# Nanobody Recognition of a Viral Sliding Clamp

The target is a viral sliding clamp, a type of protein that encircles DNA and tethers the polymerase during replication. The binding site combines short stretches of strand with neighbouring loops, offering nonpolar side chains alongside charged ones.

Target sequence, possibly a single domain: MQLSKETVEILSNFAKINPSVVLKPGTFINTKSVNNVLYASATIKDQIDSELRIYSLGELIGVANMIGLPAQVTEDGEYITIKNAAGGKSMAKIKMAEAGTIIHPKKAISIPTASVVFELTEEQLKQIMKSASTMSLVDLHFVNDGRKILARLTGGDANSNTFEIPVADDYEGNDANFDFIVALGNMKMTDAKYKVMIAKEGAICFEGANASYIISLDAKSKYTA

Starting nanobody, 119 residues: QVQLAETGGGLVQPGGARTLSCAASESDFENYVIGWYRQAPGKPRELVAEIGLGGVTKYGDSLKGRFTISRDNAANTVNLQMNNLAPEDTALYYCNAYDLFVRNAPHYWGQGTQVTVSS

Modelled complex:
Amino acid sequence: MQLSKETVEILSNFAKINPSVVLKPGTFINTKSVNNVLYASATIKDQIDSELRIYSLGELIGVANMIGLPAQVTEDGEYITIKNAAGGKSMAKIKMAEAGTIIHPKKAISIPTASVVFELTEEQLKQIMKSASTMSLVDLHFVNDGRKILARLTGGDANSNTFEIPVADDYEGNDANFDFIVALGNMKMTDAKYKVMIAKEGAICFEGANASYIISLDAKSKYTA
Amino acid sequence: QVQLAETGGGLVQPGGARTLSCAASESDFENYVIGWYRQAPGKPRELVAEIGLGGVTKYGDSLKGRFTISRDNAANTVNLQMNNLAPEDTALYYCNAYDLFVRNAPHYWGQGTQVTVSS
């Protein structure tokens, strides 16, 4: 495959989710966290020609940056070879991981039927993440106040400090009461606009232009139609 | 195709307790919504408890105070702890599962396990 800077940026984000990855032939890539609470996927511009089992994604990214992008990535079943696509003589070989040793999604993940749908702007996401960091808050709640969705940050106990902002006034599912809880430690997405789709059965999806993320909800989440 | 096997049924005295277990043959078990349903003779099947992703639960209206559902994704099992059993809890108990991430996912059912509450 020819590995572009844009694809390396997506893979760098996936490395925050799982240090290993399996890349399959095509233009679709995915990963999941070792504890199975976070899935990510993207359609990339680069064509993957054969399966690549990458034990240390951080090492591959570091080598690709060292060699220079775009990079030519090939494999012989035992090693992954990385060269500069413009033709340098430098090359690196990374041992390919054994089959079955990497935790990865075994089948395609579809976005579930949503109970609540709204858009989260990049500015709102940035404010949520910045406020969480500033106030040391760990849980993100999406709650209905009868007319709109509020994003509420909490410290995880009844007496914590809180922060909240409105995030949607006109959304699908406005006839229900809910409190959907996401651990902020699982919010590994890049700063972007996302279509948010929440399944009351325990999943929240953030669909973006470059990547999509699916996170298991906290067990204390509530939905009453 | 997912295969489900219920265990833990049998005869129990009024006021007693029992744990039902549902074992699944699916490698992506964590993606499944799992439920317990029951059907007494001559009555419609009713929801007892359901457990979703992350452990999000739902109980039948009259049952949540006495019954507790839990899941073990490493063991591919879902358990139903039933406390303070009464004769009205006598039924055939079924495990149900569907993949949340499949559009219009088929529901899979076990064969059922009988719980009989009698003095």
């Amino acid at each position: 495959m020819q590995l572009s800077k844009e694809t390396v940026e997506i893979l760098s984000n996936f490395a925050k989710i799982n240090p290993s990855v399996v890349l399959k032939p095509g233009t679709f890539i995915n990963t999941k966290s070792v504890n199975n609470v976070l899935y990510a996927s993207a359609t990339i511009k680069d064509q993957i020609d054969s399966e690549l089992r990458i034990y240390s994604l951080g090492e591959l990214i570091g080598v690709a940056n060292m060699i220079g992008l775009p990079a030519q990535v090939t494999e012989d079943g035992e090693y992954i070879t990385i060269k500069n696509a413009a033709g340098g003589k430098s090359m690196a070989k990374i041992k390919m991981a054994e089959a079955g040793t990497i935790i990865h999604p075994k089948k395609a993940i579809s976005i579930p039927t949503a109970s609540v749908v709204f858009e989260l702007t990049e500015e709102q996401l940035k404010q949520i993440m910045k406020s969480a960091s500033t106030m040391s808050l760990v849980d993100l709640h999406f709650v209905n106040d009868g007319r709109k969705i509020l994003a509420r940050l909490t410290g995880g106990d009844a007496n914590s400090n809180t922060f909240e902002i409105p995030v949607a006034d006109d959304y699908e599912g406005n006839d229900a009461n809910f409190d959907f809880i996401v651990a902020l430690g699982n919010m590994k997405m890049t700063d972007a606009k996302y279509k948010v789709m929440i399944a009351k059965e325990g999943a929240i999806c953030f669909e973006g232009a470059n990547a999509s993320y699916i996170i298991s909800l906290d067990a204390k989440s509530k939905y009453t139609a | 195709q997912v295969q489900l096997a219920e265990t833990g049924g049998g005869l129990v005295q009024p006021g007693g307790a029992r744990t039902l277990s549902c074992a699944a043959s699916e490698s992506d078990f964590e993606n499944y919504v799992i439920g317990w349903y029951r059907q007494a003779p001559g009555k419609p099947r009713e929801l007892v408890a359901e457990i979703g992703l992350g452990g999000v639960t739902k109980y039948g209206d009259s049952l949540k105070g006495r019954f507790t559902i839990s899941r073990d994704n490493a063991a591919n099992t879902v358990n139903l702890q039933m406390n303070n059993l009464a004769p009205e809890d006598t039924a055939l108990y079924y495990c149900n599962a569907y993949d949340l991430f499949v559009r219009n996912a088929p529901h899979y059912w076990g064969q059922g396990t009988q719980v009989t509450v009698s003095s």

Numbering runs sequentially along each chain rather than following an antibody scheme, and every replacement is in the nanobody. All structures and outcomes here are computed predictions, not laboratory measurements.

## 1. E26->L/L100->T

In the starting nanobody, E26 of CDR1 has no stable target contact, while L100 of CDR3 rests against target P112 and E201. Predicted binding is sharply reduced, and no reliable complex is modelled. The shorter, more polar threonine may give up useful packing, although the two replacements cannot be separated.

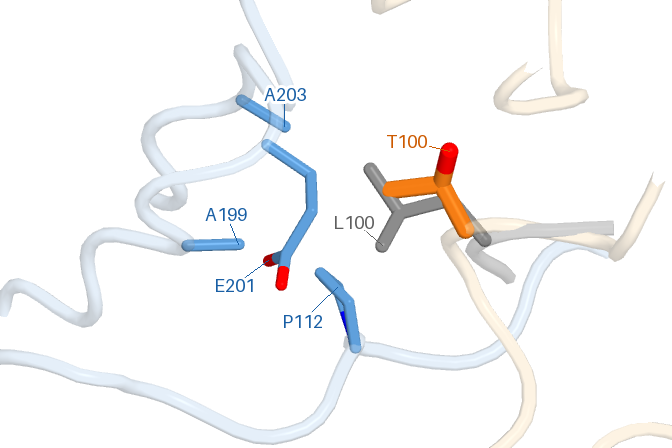
L100->T laid onto the earlier pose near target P112, A199, E201 and A203, with the old side chain gray, the new one orange and target residues blue. Each close-up shows one of several predicted models, with close polar atoms joined by dashes; the description keeps to bonds found in a majority of the models.

## 2. N31->D

N31 of CDR1 forms a hydrogen bond with target Y39. With aspartate here, predicted binding is greatly reduced and the nanobody's placement becomes uncertain. Since the shape hardly changes, the added negative charge or the missing amide donor is the likely cause.

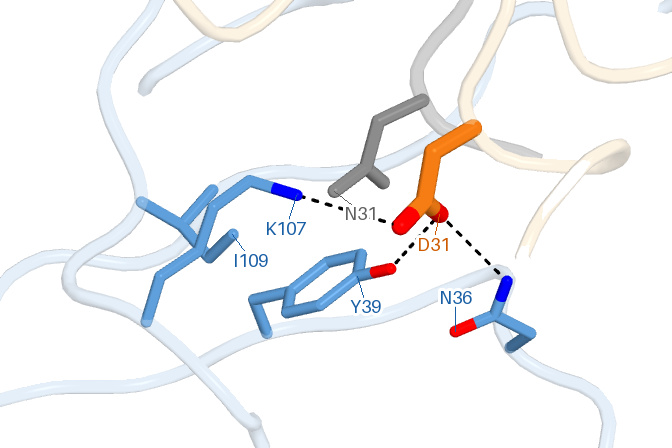
N31->D with target N36, Y39, K107 and I109.

## 3. V56->Q

V56 of CDR2 lies against target G202 and A219. The replacement leaves predicted binding much reduced, without a dependable model of the complex. These small target residues plausibly suit compact, nonpolar valine better than a long, polar glutamine.

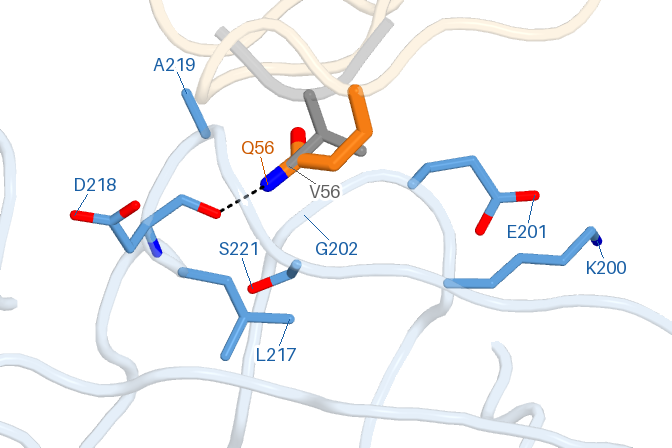
V56->Q beside target K200 to G202, L217 to A219 and S221.

## 4. G52->H

G52 of CDR2 only grazes target E201. Predicted binding is strongly reduced, and no clear binding orientation emerges. An imidazole ring may not fit here, or the loop may need glycine's backbone freedom.

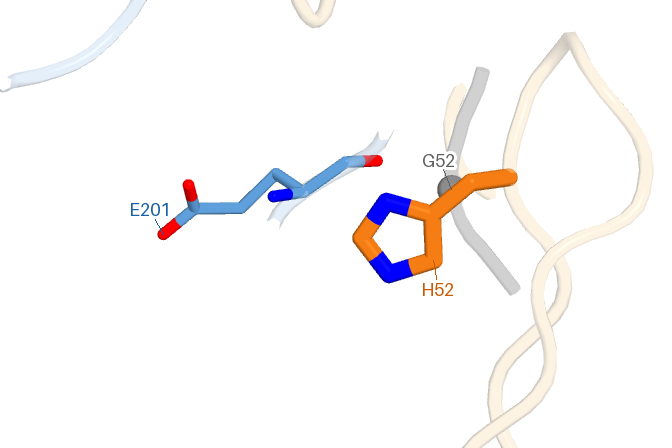
G52->H next to target E201.

## 5. E30->Y/G55->K

E30 of CDR1 forms a salt bridge with target K32 and leans on target N36, while G55 of CDR2 brushes target A219. Predicted binding is improved, and this becomes the best design so far.

Y30 hydrogen-bonds to both target residues and keeps the packing against N36. K55 remains peripheral, and a hydrogen bond between nanobody F101 and the target S110 backbone is lost. Tyrosine's combination of ring and hydroxyl could explain the gain, but this pair alone cannot establish that.

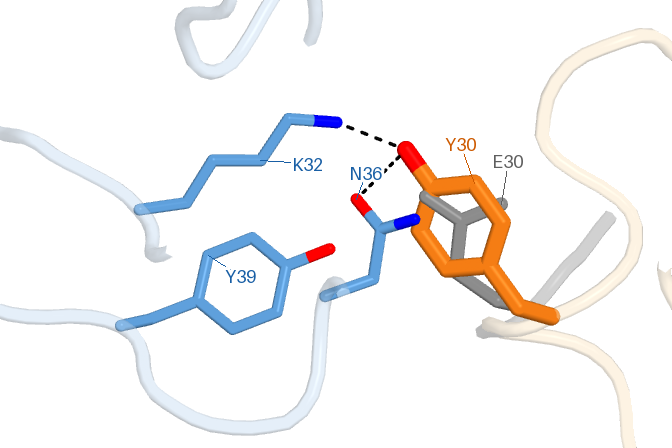
E30->Y with target K32, N36 and Y39.

## 6. Y32->F/L100->A

The nanobody's Y32, in CDR1, lightly touches target K107, and L100 packs against target P112 and E201. Together the replacements leave predicted binding greatly reduced, with no trustworthy complex. As in design 1, shortening L100 may remove needed packing, but the missing Y32 hydroxyl could also matter.

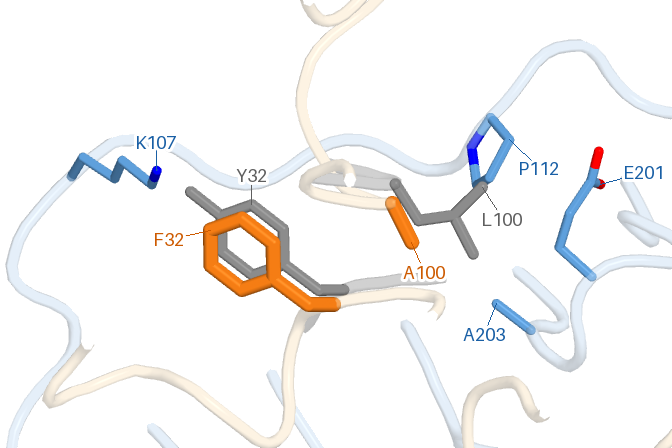
L100->A and Y32->F near target K107, P112, E201 and A203.

## 7. Y30->E

Y30 hydrogen-bonds to target K32 and N36 and packs against the latter. When glutamate returns, with K55 still present, predicted binding is reduced. E30 keeps both kinds of contact with N36 but does not recover its salt bridge to K32. This isolates a benefit of tyrosine, perhaps because it spans both target residues more readily. Y30 stays.

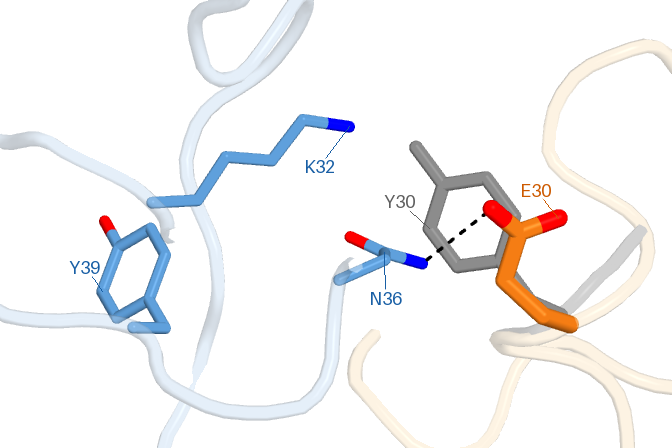
Y30->E with target K32, N36 and Y39.

## 8. K55->G

K55 makes only glancing contact with target A219. Restoring glycine improves predicted binding, so the best design so far now carries E30->Y alone. G55 is just as peripheral, but a close approach between nanobody E50 and target E201, both negatively charged, disappears. Glycine may let CDR2 settle so as to ease that repulsion. The gain in design 5 therefore appears to come from tyrosine.

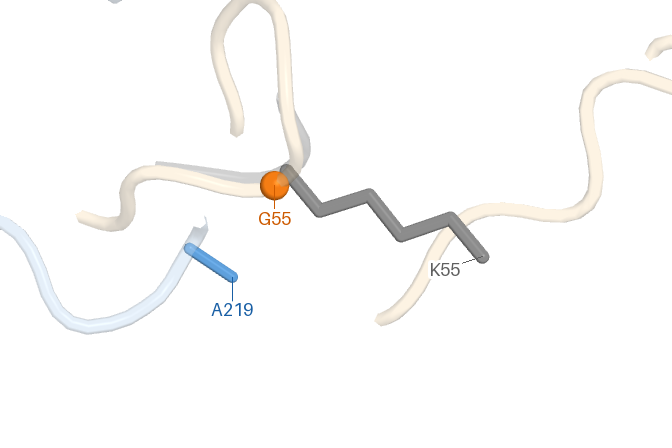
K55->G beside target A219.

## 9. Y32->L/L53->A

Nanobody Y32 sits at the edge of target K107. L53 of CDR2 packs against target G202 and shares a backbone-to-backbone hydrogen bond with target E201. Predicted binding is sharply reduced, and the complex cannot be modelled reliably. Alanine could still make the backbone bond, so lost leucine packing or the missing aromatic ring at position 32 is a likelier explanation.

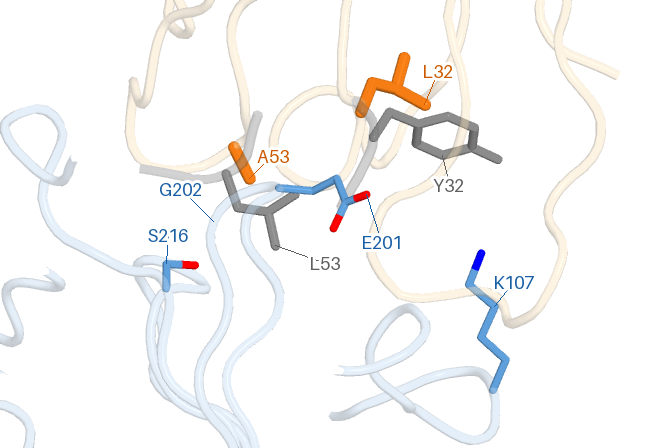
L53->A and Y32->L near target K107, E201, G202 and S216.

## 10. R103->P

R103 of CDR3 has only a marginal contact with target S110. Predicted binding is improved, and proline joins Y30 in the best design so far. P103 packs against target P112, and nanobody F101 gains contact with target I111, although nanobody N31 loses its hydrogen bond to target Y39. Proline probably supplies a compact nonpolar surface while restraining CDR3 in a shape that seats F101 well.

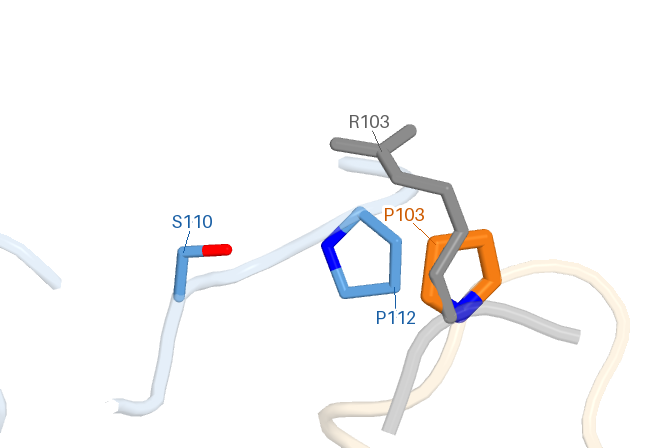
R103->P with target S110 and P112.

## 11. Y30->T/F101->Y

Y30 hydrogen-bonds to target K32 and packs on N36, while F101 of CDR3 nestles among target I109, S110, I111, A203 and I214. Predicted binding is greatly reduced.

T30 makes only a hydrogen bond to target N36, and Y101 keeps target I109, A203 and I214 but loses S110 and I111. Threonine may be too short to reach K32, and a hydroxyl may sit poorly in the largely nonpolar pocket. Either could account for the decline.

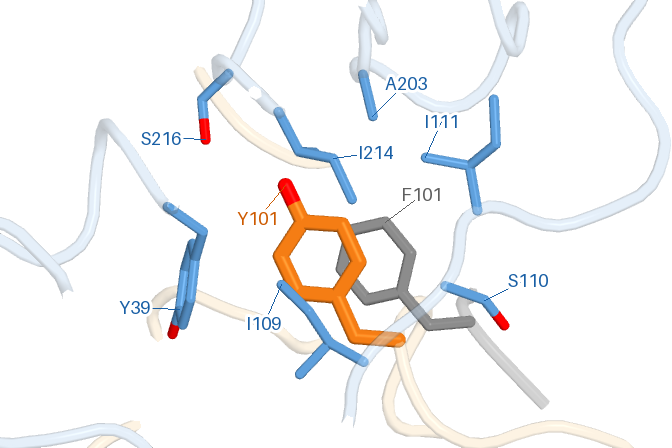
F101->Y among target Y39, I109, S110, I111, A203, I214 and S216.

## 12. L53->N

L53 bonds to target E201 through the backbone and rests on target G202. With asparagine, predicted binding is strongly reduced and no convincing complex forms. Because this replacement is made alone, it implicates the side chain directly. Read alongside design 9, it suggests a need for nonpolar bulk.

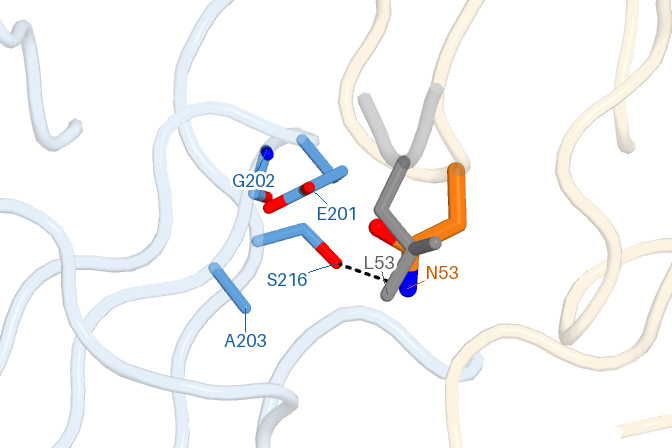
L53->N near target E201, G202, A203 and S216.

## 13. G52->N

G52 is only just in contact with target E201. Predicted binding is again much reduced, with the nanobody's position unresolved. Asparagine is smaller than histidine yet also fares badly, which points to very limited room or a backbone shape that favors glycine.

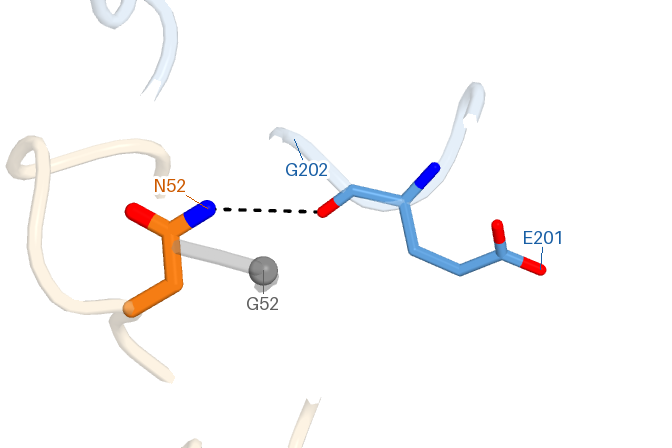
G52->N beside target E201 and G202.

## 14. D99->N

D99 of CDR3 forms a salt bridge with target K107. The neutral amide reduces predicted binding, and N99 holds no persistent target contact. The two side chains are nearly the same size, so the negative charge is probably what secures the lysine.

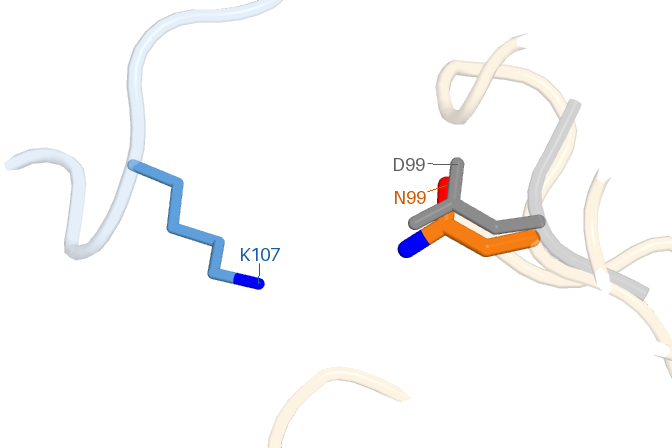
D99->N with target K107.

## 15. F101->Y/V102->W

F101 occupies the pocket formed by target I109 to I111, A203 and I214, while its CDR3 neighbour V102 skims target K107 and P112. Predicted binding is sharply reduced, and no reliable arrangement is found. Y101 again accompanies a large loss, but the bulky tryptophan could itself displace the loop.

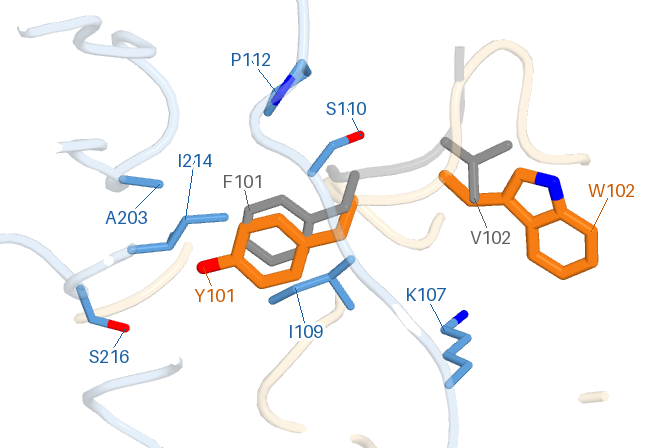
F101->Y and V102->W near target K107, I109, S110, P112, A203, I214 and S216.

## 16. G52->H/F101->V

G52 borders target E201, and F101 fills the nonpolar pocket beside target I109 and I214. This pair leaves predicted binding greatly reduced, without a credible complex. Valine would probably underfill the pocket, but G52->H causes a large loss on its own in design 4, so valine's effect remains unknown.

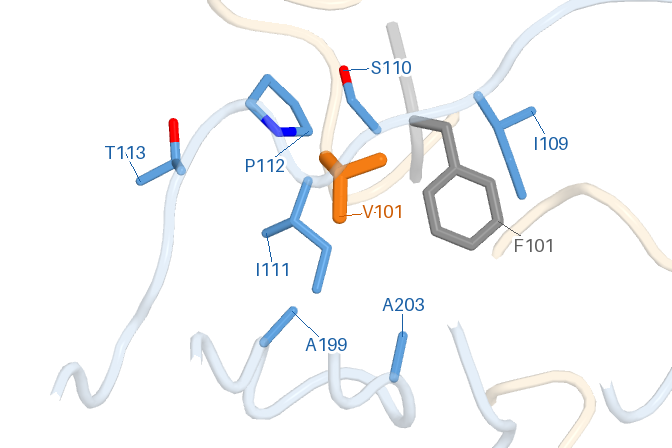
F101->V laid onto the earlier pose among target I109 to T113, A199 and A203.

## What the Target Favors

The best design overall is design 10, carrying E30->Y/R103->P. Its predicted binding is greatly improved over the start, and its interface is modelled with confidence.

Final sequence: QVQLAETGGGLVQPGGARTLSCAASESDFYNYVIGWYRQAPGKPRELVAEIGLGGVTKYGDSLKGRFTISRDNAANTVNLQMNNLAPEDTALYYCNAYDLFVPNAPHYWGQGTQVTVSS

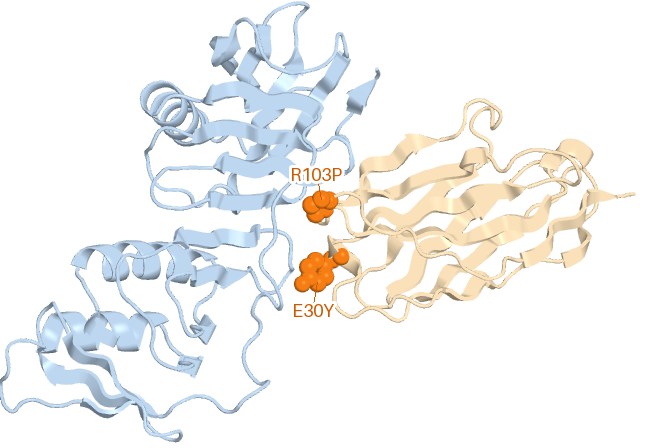
The final complex, with the target pale blue, the nanobody pale orange and side chains that differ from the start as orange spheres.

The predictions favor a nonpolar CDR3 core, with F101 in the pocket around target I109, I111, A203 and I214, L100 against target A199 and E201, and P103 against target P112. The case for F101 and L100 rests largely on their contacts, since neither is replaced alone. Beside them, position 99 benefits from a negative charge facing target K107.

In CDR1, tyrosine is preferred to glutamate at position 30, where it hydrogen-bonds to target K32 and packs on N36. Nanobody S27 adds a hydrogen bond to target K106, and V33 rests on target E201. In CDR2, the predictions favor nonpolar L53 and V56 against target G202 and glycine at positions 52 and 55, with backbone hydrogen bonds from L53 and G54 to target E201 and A219.

The models argue against adding side chains at nanobody positions 52 and 55, placing polar amides at 53 or 56, introducing aspartate at 31, or neutralizing D99. Less certainly, they also discourage shrinking L100 or adding a hydroxyl to F101.